The binder covers a largely helical surface of a histidine kinase from Alistipes, together with neighbouring proline-rich loops. Small alanines and aromatic rings offer places to pack, with charged residues nearby.

Target sequence, possibly a single domain of the protein: MNGIKKIKQRLFRGYFRVRAHIHVRHWRGHGIHSPFMYGIVRNVFMKDRITGCDTTLYDALRSKRVGHRHAVKIQNLYTHCRLDSFTLIPNVGPPKPASGRNLCILLPDVTLETIAATAHRVSEDKGCMIILSPHRSARHWRFAQQIWQHYPCVSVDRRVMTIYFFNPKLPPQHYRI

Starting antibody Fv: VH: QVQLQESGPGLVAPSQSLSITCTVSGFSLSSASMNWVRQPPGKGLEWLGMILYDGTTKYNSALKSRLSISKDNSKSQVFLKMNSLHTDDTARYYCARGGLALMEYWGQGTTLTVSS VL: DIVLTQSPASLSASVGETVTITCRASGNIDFLLAWYQQKQGKSPQLLVYYSSFLADGVPSRFSGSGSGTQYSLKINSLQPDDFGSYYCQHFDRSPITFGGGTKLEIK

Predicted structure:
């Protein structure tokens, strides 16, 4: 079995494990028993426009050519989770302090080595991380899967992004939405 | 402050069993993966196995029939058990913490001598 | 199992010199490689992770590089504190393995 088929098979098995606990795609939040994830589905993923007053993250993502619809979802996630700072990688601005309330966003052109090092640091900080375009290669997708296999987290696999919450107060769960 | 400390019997006879305890502080075992590594005198490092945050274990292929790793999250302790000891098992035994088996924090190690 | 082959097994160098230690993997480990320093009688200490990232507190005269199956650790301007043993370690798959080590001795 080649590496691409093996990676696809592991992703499929990950989907079934999430389905055994929580399945969001089929019921628009029905069957989700995590108040944390239910709130994200309802207030972030089901919204098509920015629902709060803050557009700072949206504007930053748009300046990095992140699409409108994705930038809206990310801004709403940032607002809903009450995060207070963000870091875009690669970052041309000053470094931000590491904290559990920082949202770290890895843009599509970032090397896999940088993704790996960022995941290590954000996990230690108990923070939040988004990988944009994780399906751009089998190699990127294989590593995205390794993150939740080895670091306790709530992970959310959307086709265009993978979101990780390393907060240890959240029971580890892995969603495909 | 992350701290790890190994404790073990020091001297054990061949064919007997080893039990070594790693006591940790400064973090929760429910949110960390732990590794066991040994180093025979004058030789290199050998990975023995690991226990993931969720209790999943993985072992060195050559040793897995003799090894058992377990933990007690409430006592902040990780355990290494090894059966059927040989004199070749004489080594310094370390526990180490890190994600994806990246070993960022190490204990001081404890020496095991297997001798009749 | 992935075998890591370190070269050289031992190396003598003077303070101020630049040295390079290599680690070859028997299969692709895709940057998932770390370097450790171990001083005589001490526990190993992480120097480099994910092939090229320095651990906290490691001086910038250390640098790691490589991908696929070929990796190296470079130490510029050797200091007295740099003498000891160096190990590479992969963590791409189970089982985790270490290289055989490189002993760096003062000339």
């Amino acid at each position: 079995m080649n590496g691409i088929k093996k990676i696809k098979q592991r992703l499929f098995r990950g989907y079934f494990r999430v389905r055994a606990h929580i399945h969001v795609r089929h019921w628009r939040g029905h069957g989700i028993h995590s108040p944390f994830m239910y709130g994200i589905v309802r207030n972030v993923f089901m919204k098509d426009r920015i629902t709060g007053c803050d557009t700072t993250l949206y504007d930053a993502l748009r300046s990095k050519r992140v699409g409108h619809r994705h930038a809206v979802k990310i801004q709403n996630l940032y607002t809903h989770c009450r995060l207070d700072s963000f870091t875009l990688i690669p970052n041309v601005g000053p470094p931000k302090p590491a904290s559990g309330r920082n949202l770290c966003i890895l843009l599509p052109d970032v090397t896999l080595e940088t993704i790996a090092a960022t995941a290590h640091r954000v996990s230690e900080d108990k923070g939040c991380m988004i990988i944009l375009s994780p399906h751009r290669s089998a190699r990127h997708w294989r590593f995205a899967q390794q993150i939740w296999q080895h670091y306790p987290c709530v992970s959310v696999d959307r086709r265009v992004m993978t979101i990780y919450f390393f907060n240890p107060k959240l029971p580890p769960q892995h969603y495909r939405i | 402050q992350v701290q790890l400390q190994e404790s073990g019997p020091g001297l054990v006879a061949p064919s007997q069993s080893l039990s070594i305890t790693c006591t940790v502080s400064g973090f929760s075992l429910s949110s960390a993966s732990m590794n066991w590594v040994r180093q025979p005198p004058g030789k290199g490092l050998e990975w023995l196995g690991m226990i993931l945050y969720d209790g999943t274990t993985k072992y060195n292929s050559a040793l897995k029939s003799r090894l058992s790793i377990s933990k007690d999250n409430s006592k902040s302790q990780v355990f290494l058990k090894m059966n059927s000891l040989h004199t070749d098992d004489t080594a310094r035994y370390y526990c180490a913490r890190g994600g994806l088996a990246l070993m960022e924090y190490w204990g001081q190690g404890t020496t095991l001598t297997v001798s009749s | 199992d992935i075998v890591l082959t370190q070269s050289p097994a031992s190396l003598s160098a003077s303070v101020g010199e630049t040295v390079t230690i290599t680690c070859r993997a028997s299969g692709n480990i895709d940057f998932l490689l770390a370097w450790y320093q171990q001083k005589q009688g001490k526990s190993p200490q992480l120097l480099v992770y994910y092939s090229s990232f320095l651990a906290d507190g490691v001086p910038s005269r250390f640098s790691g590089s490589g991908s696929g199956t070929q990796y190296s650790l470079k130490i510029n301007s050797l200091q007295p504190d740099d003498f000891g043993s160096y190990y590479c370690q992969h963590f791409d798959r189970s089982p985790i393995t270490f290289g055989g080590g490189t002993k760096l001795e003062i000339k």

Numbering is sequential along each chain. All structures and binding effects are computed rather than measured, and may be mistaken.

At the start, VH L100 rests against target F143, H150 and Y151. VH R97 forms a salt bridge with target E124, and VH E104 hydrogen-bonds to target H120. VL aromatics cover the helix around target A116 and A117. Each variant is compared with the parent sequence, the best design at that point.

## Variant 1

VH S30T with VH L100F is predicted to boost binding. In CDR-H1, T30 grazes target P152, where serine has no steady contact. In CDR-H3, F100 keeps target H150 and Y151 but loses F143 as the pose shifts, and VL F53 gains target T114. A ring may suit these aromatic neighbours, though neither change is tested alone. Both enter the parent sequence.

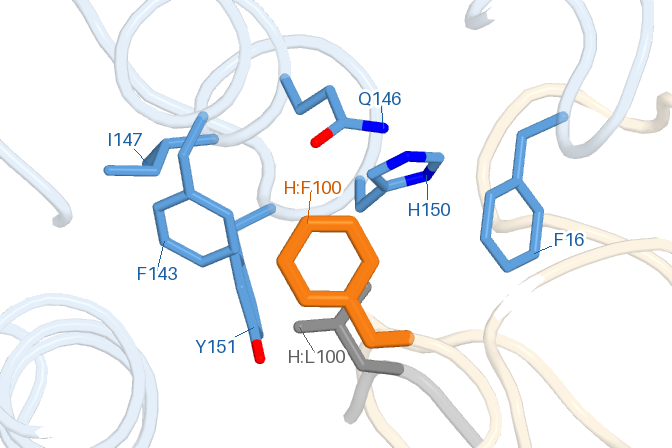
VH L100F near target F143, H150 and Y151, with the old side chain gray, the new one orange and target residues blue. Throughout, dashed lines are the polar contacts of just the one model drawn; the discussion ignores those that don't recur across predictions.

## Variant 2

With VH T56K and VL F31Y, predicted binding is sharply reduced. VH T56 has no steady target contact, whereas VL F31 lies against target L112, E113 and A116. The added hydroxyl may suit that partly nonpolar patch poorly, but the variant has no reliable pose to check this against.

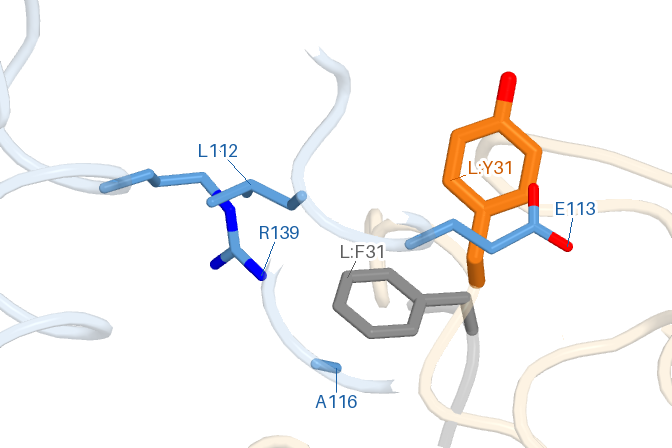
VL F31Y beside target L112, E113 and A116.

## Variant 3

The predicted effect of VL Y50R and VL I96N is strongly negative. VL Y50 covers target A116 and A117, while arginine only brushes these and H120, plausibly a poor substitute for a flat ring. VL position 96 makes no steady contact either way. The shifted pose gains packing around target W148, Q149 and Y151, but CDR-H3 loses its salt bridge to target E124 and its packing and hydrogen bond at H120.

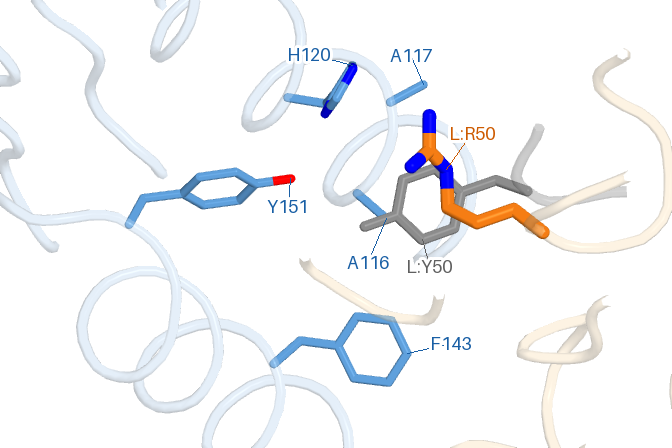
VL Y50R near target A116, A117 and H120.

## Variant 4

VH K58I and VL F91M leave predicted binding essentially unchanged. VH position 58 trades target F16 for L11, and VL M91 makes a faint new contact with target F12. As the pose moves, VH Y53 and D54 gain polar bonds to target R19. These contacts bring no net gain, and the parent sequence stays.

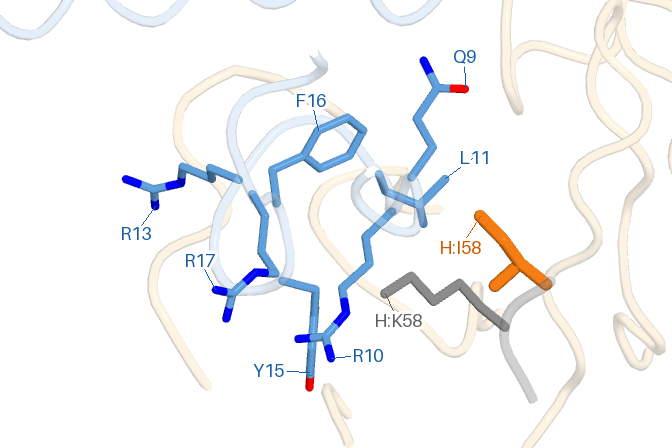
VH K58I near target L11 and F16.

## Variant 5

VH Y53F with VH Y105F is computed to be about neutral. VH Y53 hydrogen-bonds to the backbone of target W148 and lies against Q149 and P152. Phenylalanine loses that bond but packs with target H150, P152 and P172, suggesting that the hydroxyl is dispensable. Either ring at VH 105 only skims target E124. Neither change is kept.

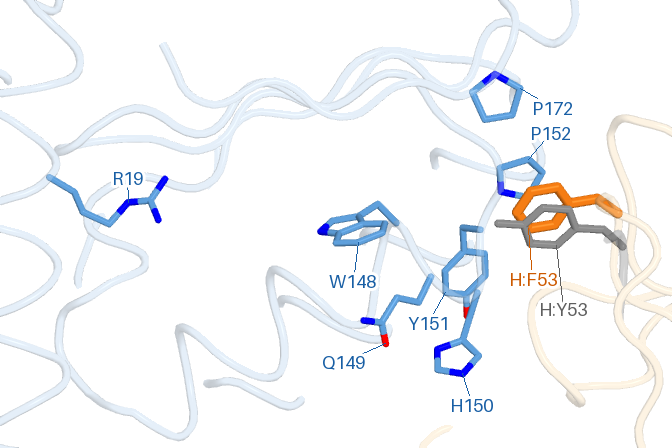
VH Y53F among target W148, H150, P152 and P172.

## Variant 6

The combination of VH M50V and VL H90L is far inferior by the score. Neither position steadily touches the target, before or after, yet VL F31 loses target A116 and VL F53 loses target T114. The original residues may support the binding loops, since direct contacts explain little here.

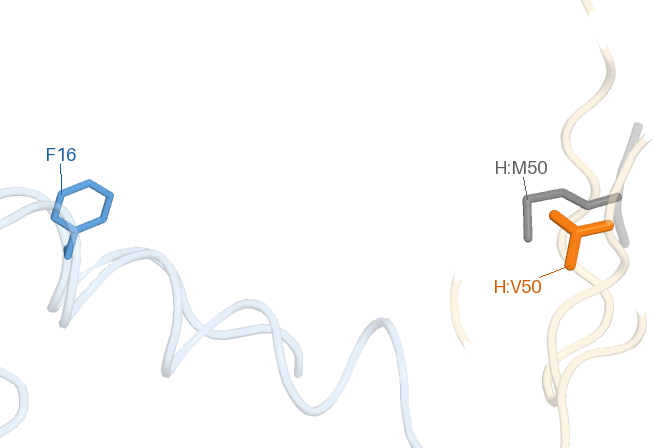
VH M50V with target F16.

## Variant 7

VH K58S and VL D92S are predicted to diminish binding greatly. In the parent sequence, VH K58 leans on target F16, and VL D92 has no steady target partner. The variant cannot be placed with confidence. Since isoleucine is tolerated at VH 58, serine may be too small, although the VL change could equally be responsible.

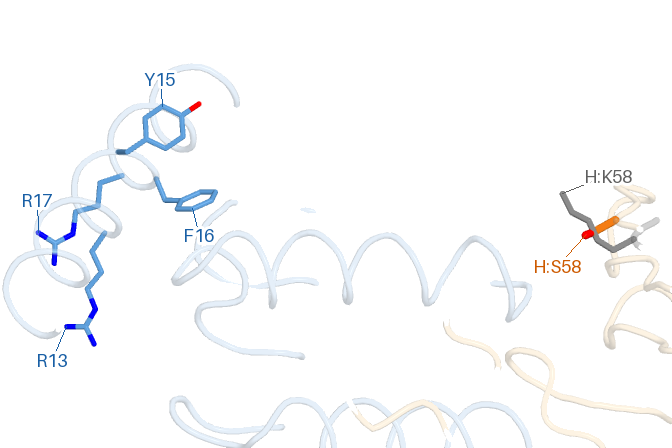
VH K58S near target Y15, F16 and R17.

## Variant 8

VH Y53S plus VH E104Y is computed to be highly unfavorable. Serine removes the ring that meets target Q149 and P152, and tyrosine replaces the carboxylate bonded to target H120. Either loss could matter, and no dependable pose emerges to separate them.

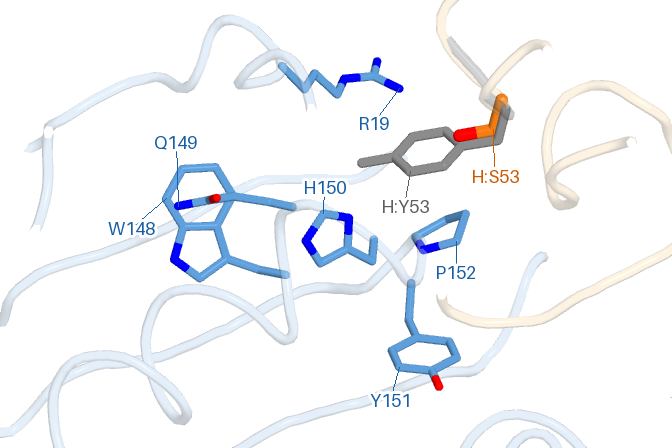
VH Y53S, laid onto the parent's pose, near target W148, Q149 and P152.

## Variant 9

For VH G99I with VH E104D, the predicted effect is strongly negative. VH G99 sits just within reach of target Y151, so a branched side chain may crowd the loop. Aspartate keeps the charge at VH 104 but may be too short to reach target H120. Both ideas are tentative because the variant's pose is uncertain.

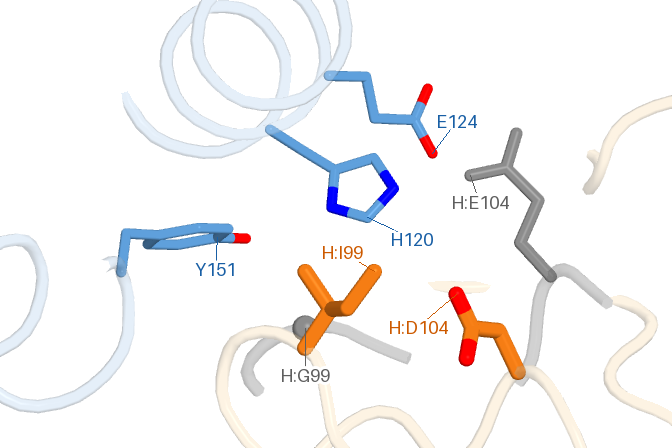
VH G99I and VH E104D near target H120, E124 and Y151.

## Variant 10

After VL D30Y and VL D92E, predicted binding is greatly reduced. Tyrosine cannot replace the salt bridge from VL D30 to target R139, a plausible cost. However, no reliable pose results, and VL D92, despite lacking a steady contact, is also changed in the unfavorable variant 7.

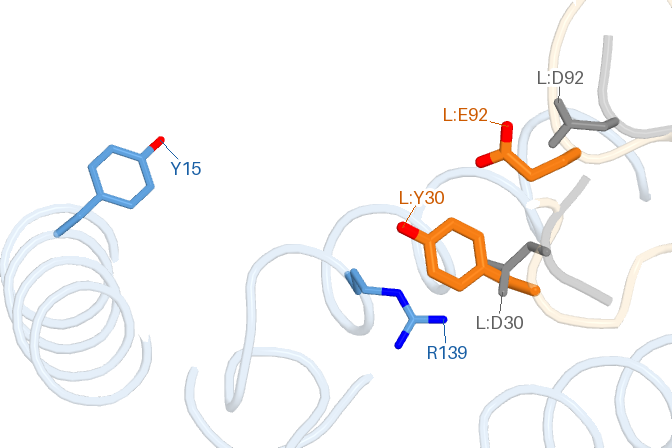
VL D30Y and VL D92E with target Y15 and R139.

## Variant 11

VH L102I with VL L32F is superior by the score. VH I102 packs against target H120 just as leucine does. VL L32 has no steady contact, but the larger phenylalanine reaches target F143. This aromatic contact is the likelier source of the gain, which comes despite VL F53 losing target T114. Both changes are carried forward.

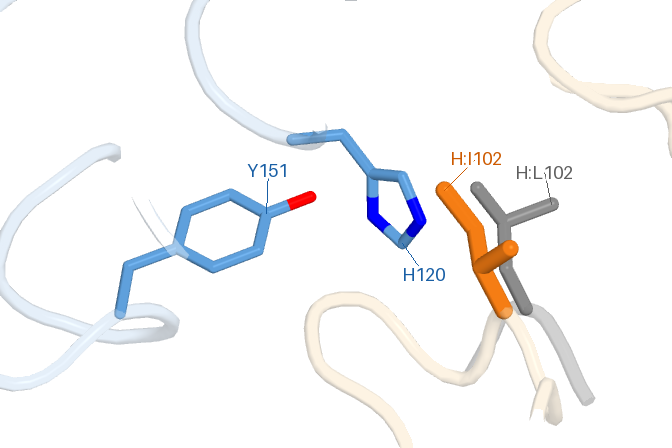
VH L102I beside target H120 and Y151.

## Variant 12

The predicted effect of VH S31H and VH F100W is positive. Where VH S31 only grazes target P152 and P168, histidine packs against both and P172, and hydrogen-bonds to the backbone of target P168 and L170. Its polar ring seems well matched to a proline-rich loop. In the current parent sequence, VH F100 contacts target F143, Q146, I147, H150 and Y151. Tryptophan keeps all but I147, and VL Y50 gains a hydrogen bond to target Y151. Both changes are kept, their separate contributions unknown.

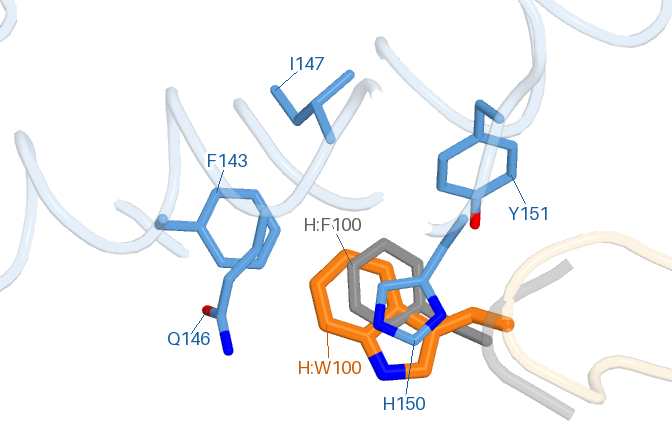
VH F100W among target F143, Q146, I147, H150 and Y151.

## Variant 13

VH Y105T and VL F53L are predicted to diminish binding substantially. VL F53 spans target P94, E113 and A117, while leucine retains only A117, suggesting that the ring's breadth matters. VH T105 loses a faint contact with target E124. VL Y49 also leaves target A117, although VH W100 picks up target I147.

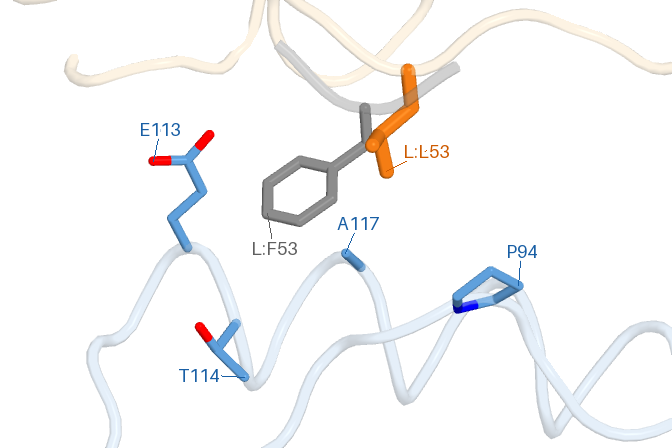
VL F53L near target P94, E113 and A117.

## Variant 14

With VH H31Q and VH G99S, predicted binding is reduced. Glutamine keeps only target P168, giving up the other prolines and both backbone bonds. VH S99 gains a hydrogen bond to target E124 and packs against Y151, while VH R97 comes near the like-charged target K126. The losses appear to outweigh the gains, and the parent sequence stands.

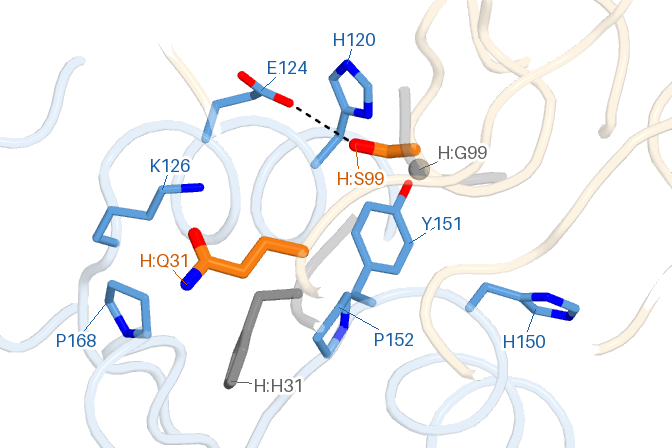
VH H31Q and VH G99S near target E124, Y151, P152 and P168.

## The resulting design

Variant 12 is the best overall, far superior to the start by the score and with a confidently modelled interface. It carries VH S30T, S31H, L100W and L102I, plus VL L32F.

Final sequence: VH: QVQLQESGPGLVAPSQSLSITCTVSGFSLTHASMNWVRQPPGKGLEWLGMILYDGTTKYNSALKSRLSISKDNSKSQVFLKMNSLHTDDTARYYCARGGWAIMEYWGQGTTLTVSS VL: DIVLTQSPASLSASVGETVTITCRASGNIDFFLAWYQQKQGKSPQLLVYYSSFLADGVPSRFSGSGSGTQYSLKINSLQPDDFGSYYCQHFDRSPITFGGGTKLEIK

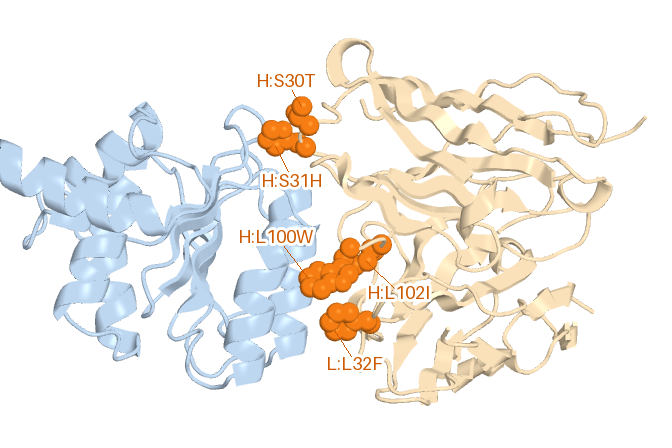
The whole final complex, with the target pale blue, the binder pale orange and side chains that differ from the start as orange spheres.

## What this target wants

The predictions favor broad aromatic packing. This means a large ring at VH 100 against target F143, H150 and Y151, phenylalanine at VL 32 beside target F143, and rings at VL 31, 49, 50 and 53 over the helix bearing target A116 and A117. For the target's prolines, they favor histidine at VH 31 and either tyrosine or phenylalanine at VH 53.

The favored designs also keep an aliphatic residue at VH 102 against target H120, and three polar links: VH R97 to target E124, VH E104 to target H120 and R121, and VL D30 to target R139.

Changes to avoid include removing those rings or charges, adding a hydroxyl at VL 31, shortening VH E104 and placing bulk at VH 99. Residues without steady contacts, such as VH M50 and VL H90, also deserve caution. Because every change comes paired with another, each single-position preference remains an inference.